The target is Stage III sporulation protein D from a Clostridiales bacterium, possibly a single domain of it, and the binder is a 121-residue nanobody.

Target sequence: MSILSRPENLANYIINTRSTIRKTAIHFELSKSTVHIDVSKKLKAINMGLYRQVKEILDFNFDQRNIRGGEATKQKYLKLRNKVG

Starting nanobody: QVQLVESGGGLVQAGGSLRLSCAASGFTVSSNIMRWYRQAPGKEREWVAAISSGDGYTYYADSVKGRFTISRDNAKNTVYLQMNSLKPEDTAVYYCNVVYRINPYLYVEYWGQGTQVTVSA

Backbone model:
């Protein structure tokens, strides 16, 4: 058993819940900037694998922000959810 | 009491397939983040795949996307790694990993013992 660092805790929460940086900051009672630095700069330095997993979610959330009409985003989201057996 | 036992490793020719299993006890696989890692001789351990709790979103390292599939069987409390189109560079000891939340702010992790996968040219 190993206790994880704060950047790793934030990363695992985001990976498990697919929450935004803002929602994560609220949950952990931290500032948005603290969460952002932890899961980008600090996390990349200590755990590249977790960073890549978080980056995938951040990229997905960015794509969702850029897509007009929520239907395309909804379809993408539903396809990702339906991968679980 | 947390235990992870990997199996299914072996020797396979390039282009072949293997399915790894990770039998879990002491916790419920569907309630936790489950991951596969691997470590090749002389290299650092690297992340391969993950499946989240609940809805079970899957994540993959770029080097295995399209070839590997992580899945779970909740009735057997087991996680799988289906490995297709295997390459010699996939040769490694593969480790199962669990990360679970012991309170709203803190995660801990446990590791299995590993199973050897060898891919010959």
């Amino acid at each position: 058993m190993s206790i994880l660092s704060r950047p790793e805790n934030l990363a695992n929460y985001i990976i498990n819940t697919r929450s935004t940086i803002r929602k994560t900051a609220i949950h952990f009672e931290l500032s948005k900037s603290t969460v952002h630095i932890d899961v980008s700069k600090k996390l990349k330095a200590i755990n590249m694998g977790l960073y890549r997993q978080v980056k995938e979610i951040l990229d997905f959330n960015f794509d969702q922000r850029n897509i007009r009409g929520g239907e395309a985003t909804k379809q993408k989201y539903l396809k990702l959810r339906n991968k679980v057996g | 009491q947390v235990q992870l036992v990997e199996s299914g490793g072996g020797l396979v020719q390039a282009g072949g397939s293997l399915r790894l299993s990770c039998a879990a006890s002491g916790f419920t696989v569907s309630s936790n983040i489950m991951r596969w890692y691997r470590q090749a001789p002389g290299k650092e351990r690297e992340w391969v795949a993950a499946i989240s709790s609940g809805d079970g979103y899957t994540y993959y390292a770029d080097s295995v996307k399209g070839r590997f599939t992580i899945s779970r069987d909740n009735a057997k409390n087991t996680v799988y790694l289906q490995m297709n189109s295997l390459k010699p560079e996939d040769t490694a000891v593969y480790y199962c990993n669990v990360v679970y939340r012991i309170n709203p702010y803190l995660y801990v992790e446990y590791w299995g013992q590993g199973t050897q996968v060898t891919v010959s040219a």

The site is a mostly helical surface of the target, running from the N-terminal tail through the polar stretch between N9 and R18 and taking in H27, F28 and the helix around Q53. All three nanobody CDRs touch it, as does framework residue W47. Numbering is sequential along each chain and follows no antibody scheme. Every structure and outcome here is a computed prediction, with no binding measurement behind it.

D55N/V99A is predicted to bind far worse than the starting design. The binder's D55, in CDR2, only grazes the target's Y77 and R81, while V99 in CDR3 rests against the target's N12. Removing a charge and shrinking a side chain leaves no reliable pose, and neither swap can be blamed alone.

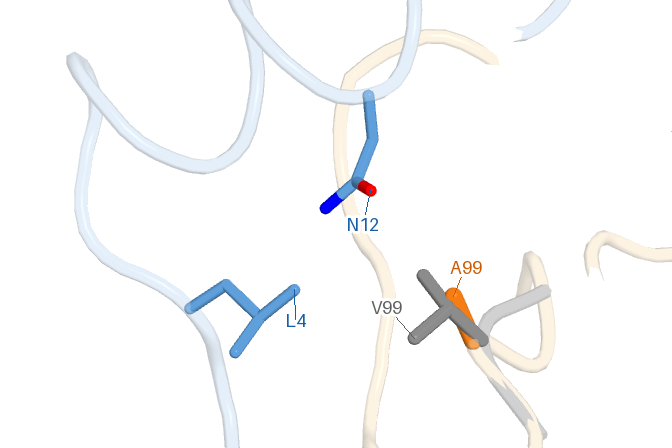
V99A near target L4 and N12, overlaid on the earlier pose, with the old side chain gray, the new one orange and target residues blue. Throughout, dashed lines are the polar contacts of just the one model drawn; the discussion ignores those that don't recur across predictions.

Y57P, in CDR2, is predicted to bind far worse than the start. The tyrosine lies against the target's R18 and Y77 and hydrogen-bonds to the latter, whereas the proline variant has no dependable placement. Proline removes the aromatic ring and restricts the backbone, and either could account for the loss.

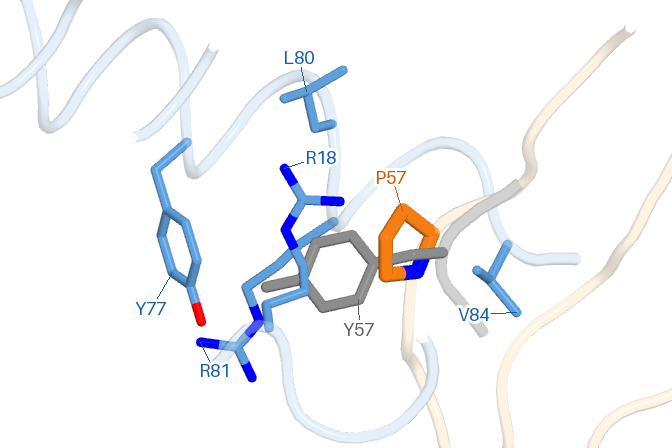
Y57P overlaid on the earlier pose, with target R18, Y77 and R81.

I33L/V99A is predicted to bind better and becomes the best design so far. In CDR1, leucine keeps the isoleucine's contacts with the target's N12 and N16 and also reaches I15, while A99 still touches N12. The gain comes despite lost contacts elsewhere, including a backbone hydrogen bond between the binder's Y107 and the target's L4. Since V99A is tolerated here, D55N becomes the likelier cause of the first variant's decline.

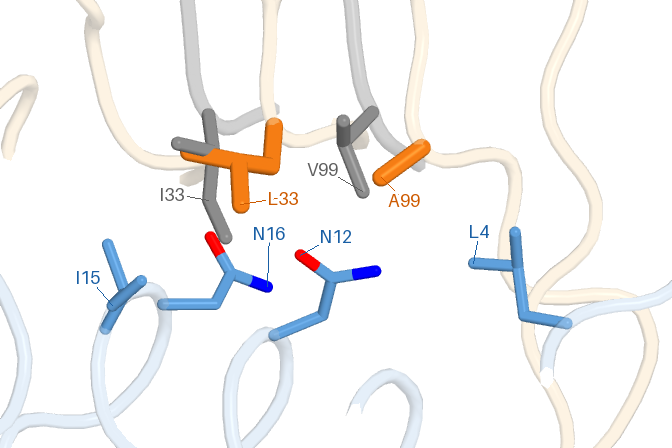
I33L/V99A with target L4, N12, I15 and N16.

Y107T/V108H, in CDR3, is predicted to bind far worse than the best design so far. Y107 sits against the target's N12 and Y13 with its backbone bonded to N9, and V108 covers the target's M1, S2 and I3. After the swaps the nanobody docks differently, with T107 at the target's F62 and H108 finding no lasting partner. Smaller or more polar side chains may be unable to hold this loop in place.

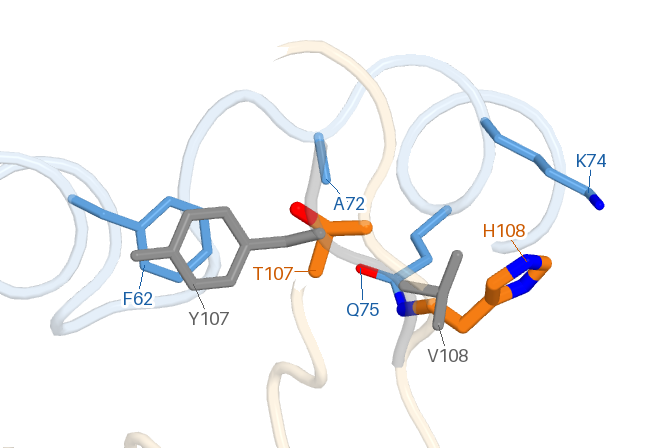
Y107T/V108H near target F62, A72, K74 and Q75, with the old binder overlaid on the new pose.

With S52K in CDR2, the nanobody is predicted to bind far worse. The small serine fits against the target's N16, and with lysine the complex cannot be placed with confidence. A long, positive side chain probably lacks room here and may be repelled by the target's nearby R18.

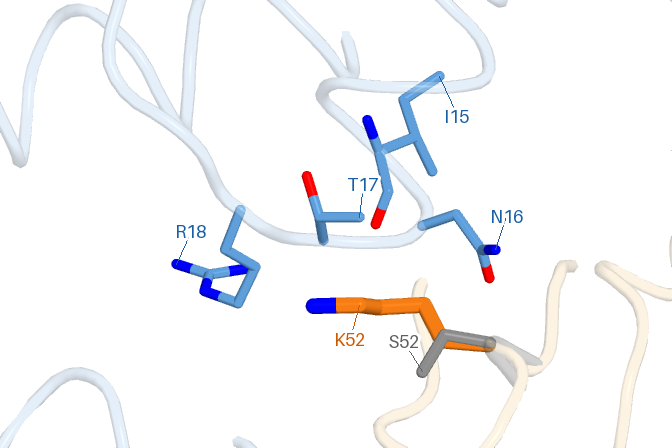
S52K overlaid on the earlier pose, with target I15, N16, T17 and R18.

Y110Q, at the end of CDR3, is predicted to bind worse. The ring's packing against the target's M1 gives way to a hydrogen bond with that residue's backbone, and the binder's A99 loses touch with the target's N12. An exposed hydrogen bond, which competes with water, seems a poor trade for aromatic contact with methionine.

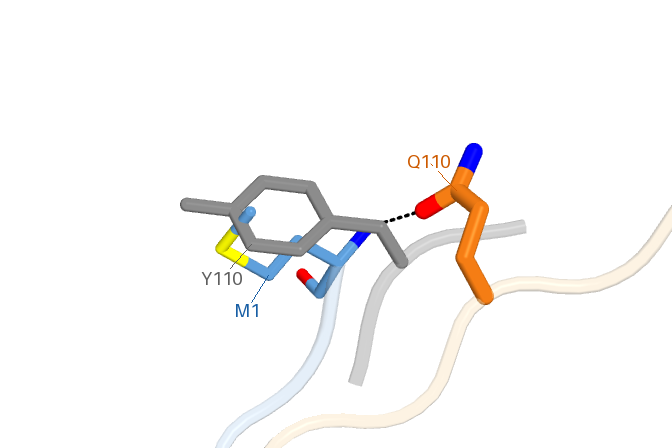
Y110Q with target M1.

A99N/R101Y, also in CDR3, is predicted to bind worse. N99 adds a hydrogen bond to the target's N12 and a contact with L4. However, R101 had leaned on the target's Y13 and hydrogen-bonded to H27, and Y101 makes no persistent contact. The binder's P104 also loses its backbone bond to H27, so the losses on that side may outweigh the additions.

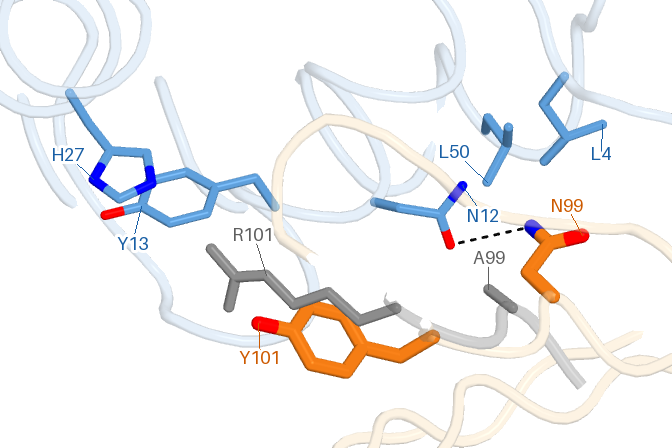
A99N/R101Y with target L4, N12, Y13 and H27.

For Y57F/Y110H, the prediction is far worse binding. F57 stays on the target's R18 and additionally meets L78 and R81, while H110 remains against M1. These contacts do not explain the drop, although both swaps replace a tyrosine at the interface.

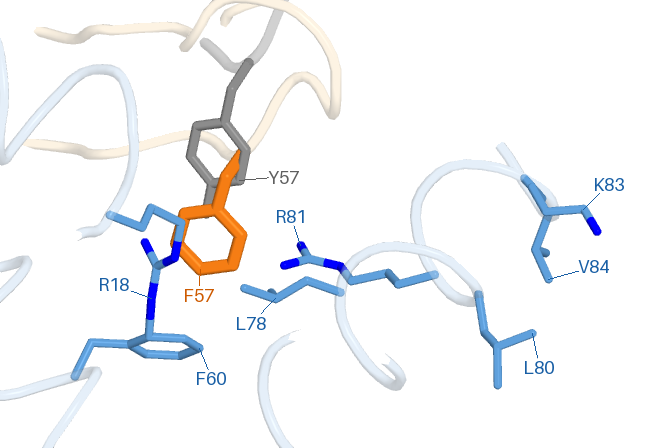
Y57F with target R18, L78 and R81.

S53N/Y57R is predicted to bind far worse, and no credible pose emerges. The binder's S53 hydrogen-bonds to the target's N16 through both backbone and side chain, an arrangement that a larger asparagine could disturb. Arginine at 57 would also put a positive charge where a ring rests on the target's R18.

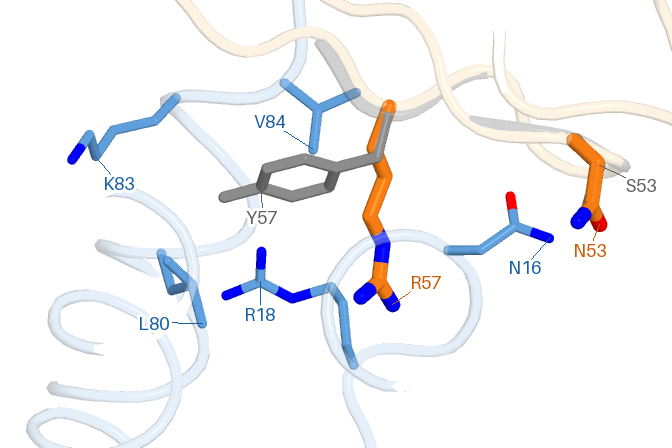
S53N/Y57R overlaid on the earlier pose, with target N16, R18 and K83.

Y57N/Y107R is predicted to bind far worse. The nanobody adopts another pose, in which N57 has no stable partner and R107 leaves the target's N9, N12 and Y13 for F62, N66 and E71. Its hydrogen bond to N66 and salt bridge with E71 look attractive, but apparently do not make up for the original aromatic contacts.

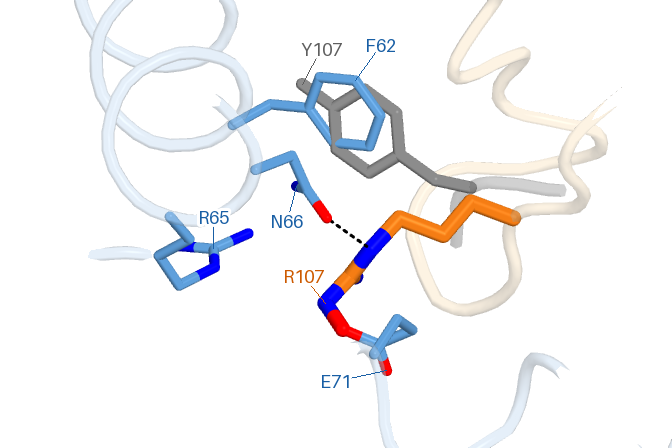
Y107R with target F62, R65, N66 and E71, with the old binder overlaid on the new pose.

L106N/Y107V is predicted to bind far worse and yields no trustworthy pose. The binder's L106 only brushes the target's N9, so losing the ring at 107 is the more plausible cause. Valine is hydrophobic, but probably too short to span the target's N12 and Y13.

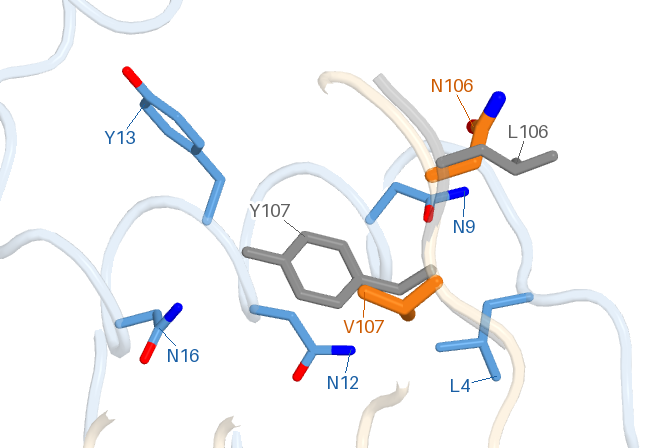
L106N/Y107V overlaid on the earlier pose, with target N9, N12 and Y13.

R101Q/Y107F is predicted to bind better, and both swaps join I33L/V99A in the best design so far. F107 retains the backbone bond to the target's N9 and the packing on N12 and Y13, suggesting that the tyrosine hydroxyl is dispensable. Q101 gives up the arginine's contacts with the target's Y13 and H27, and A99 slips off N12. The contacts show no clear source for the gain, and neither swap is tested alone.

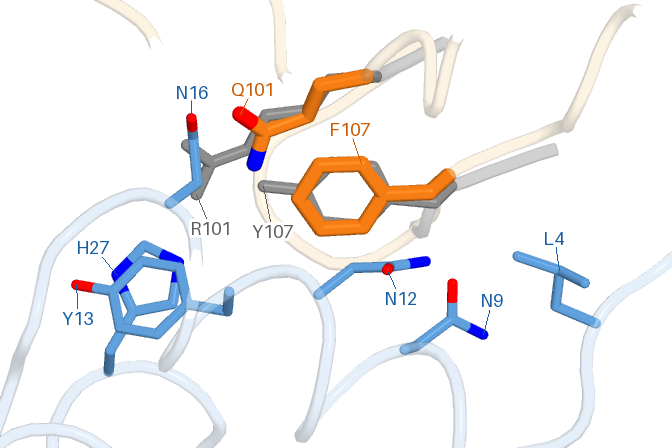
R101Q/Y107F with target N9, N12, Y13 and H27.

L33I, a return to the starting residue, is predicted to bind better and is carried forward. Isoleucine stays against the target's N12 and N16 but does not reach I15, so the shape of its branched side chain may matter more than reach. This also hints that V99A drove the gain of I33L/V99A, though CDR3 has changed since then.

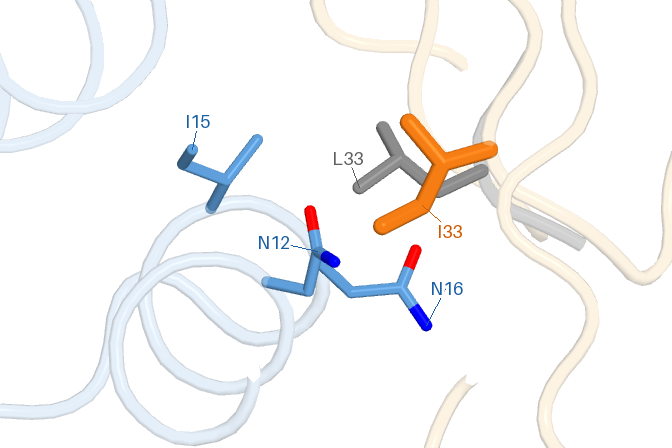
L33I with target N12, I15 and N16.

Y57N/F107L is predicted to bind far worse than this updated design. It removes the rings that lie on the target's R18 and on N12 and Y13, and the model finds no convincing pose. Leucine may be a poor substitute for a flat ring, but the accompanying swap at 57 prevents a separate verdict.

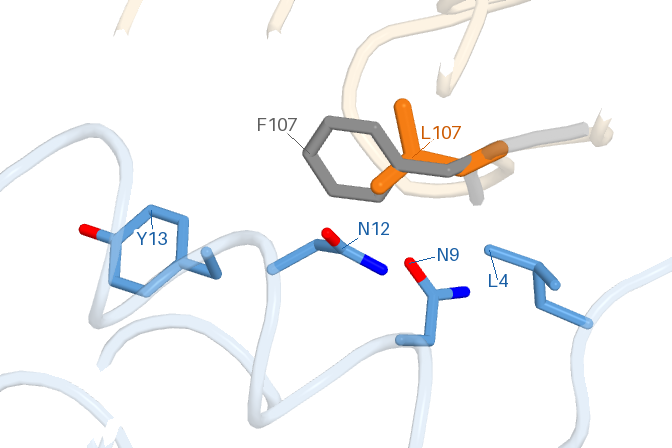
F107L with target L4, N9, N12 and Y13.

With I33Y/P104G, the design is predicted to bind far worse. Y33 moves off the target's N12 and N16 onto I15 and Q53, while G104 keeps the backbone bond to H27. The pose shifts, and the binder's S53 and Y59 lose their hydrogen bonds to the target's N16 and I15, despite a new salt bridge from D55 to the target's R18. The bulky tyrosine may push CDR2 out of register, though glycine could also loosen CDR3.

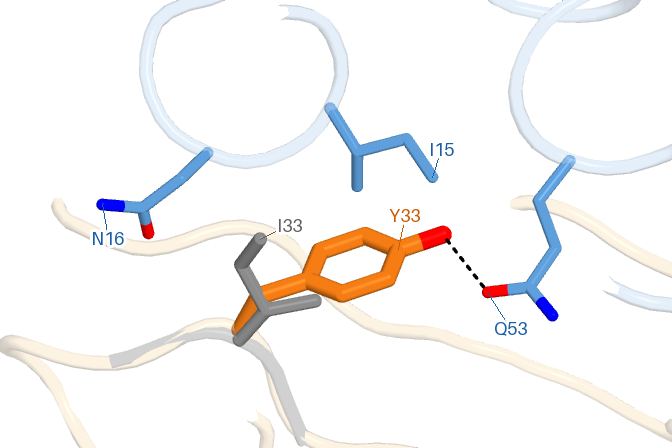
I33Y with target I15, N16 and Q53, with the old binder overlaid on the new pose.

L106D/F107Y is predicted to bind worse. D106 turns a glancing contact with the target's N9 into a hydrogen bond, and Y107 keeps the phenylalanine's contacts while also packing against N9. Nothing obvious is lost, so one possible reason is the cost of stripping water from the added carboxylate and hydroxyl.

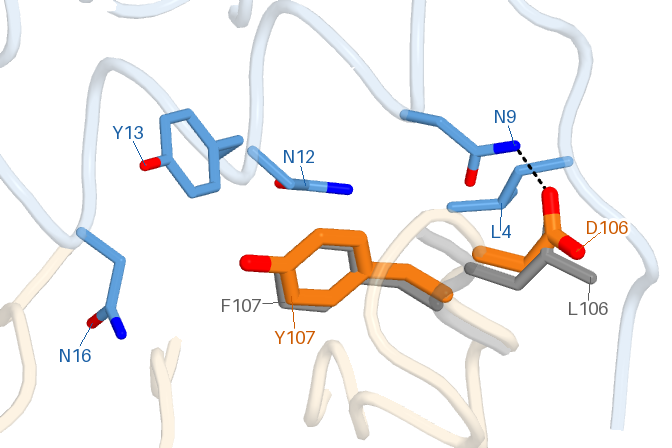
L106D/F107Y with target N9, N12 and Y13.

The best design overall is V99A/R101Q/Y107F, which has a confidently modelled interface and is predicted to bind far better than the start.

Final nanobody: QVQLVESGGGLVQAGGSLRLSCAASGFTVSSNIMRWYRQAPGKEREWVAAISSGDGYTYYADSVKGRFTISRDNAKNTVYLQMNSLKPEDTAVYYCNVAYQINPYLFVEYWGQGTQVTVSA

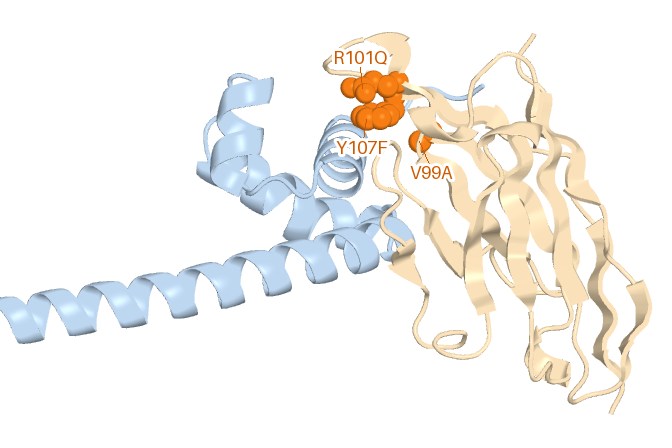
The final complex, with the target pale blue, the binder pale orange and side chains that differ from the start as orange spheres.

The predictions favor a binder that grips the target's N9 to R18 stretch with aromatic rings and compact side chains. They favor a ring at 107, with phenylalanine in the best design, against the target's N12 and Y13, and tyrosine at 57 against R18. Near the target's N16 they favor isoleucine at 33 and serines at 52 and 53. Tyrosine at 110 suits the target's M1, while A99 and Q101 accompany the gains without making steady contacts.

The binder's R35, W47, Y59, Y105 and E109 are never varied, but they support the modelled interface. R35 hydrogen-bonds to the target's N12 and Q53, W47 covers G49 and Q53, Y59 bonds to I15 and R18, Y105 rests on H27 and F28, and E109 pairs backbones with S2.

The predictions disfavor bulk at 33, positive charge at 52 or 57, and removal of the rings at 57, 107 or 110, although much of this evidence comes from paired swaps. New hydrogen bonds from 99, 106 or 110 all appear in variants predicted to bind worse, so preserving the existing fit looks more promising than adding polar contacts.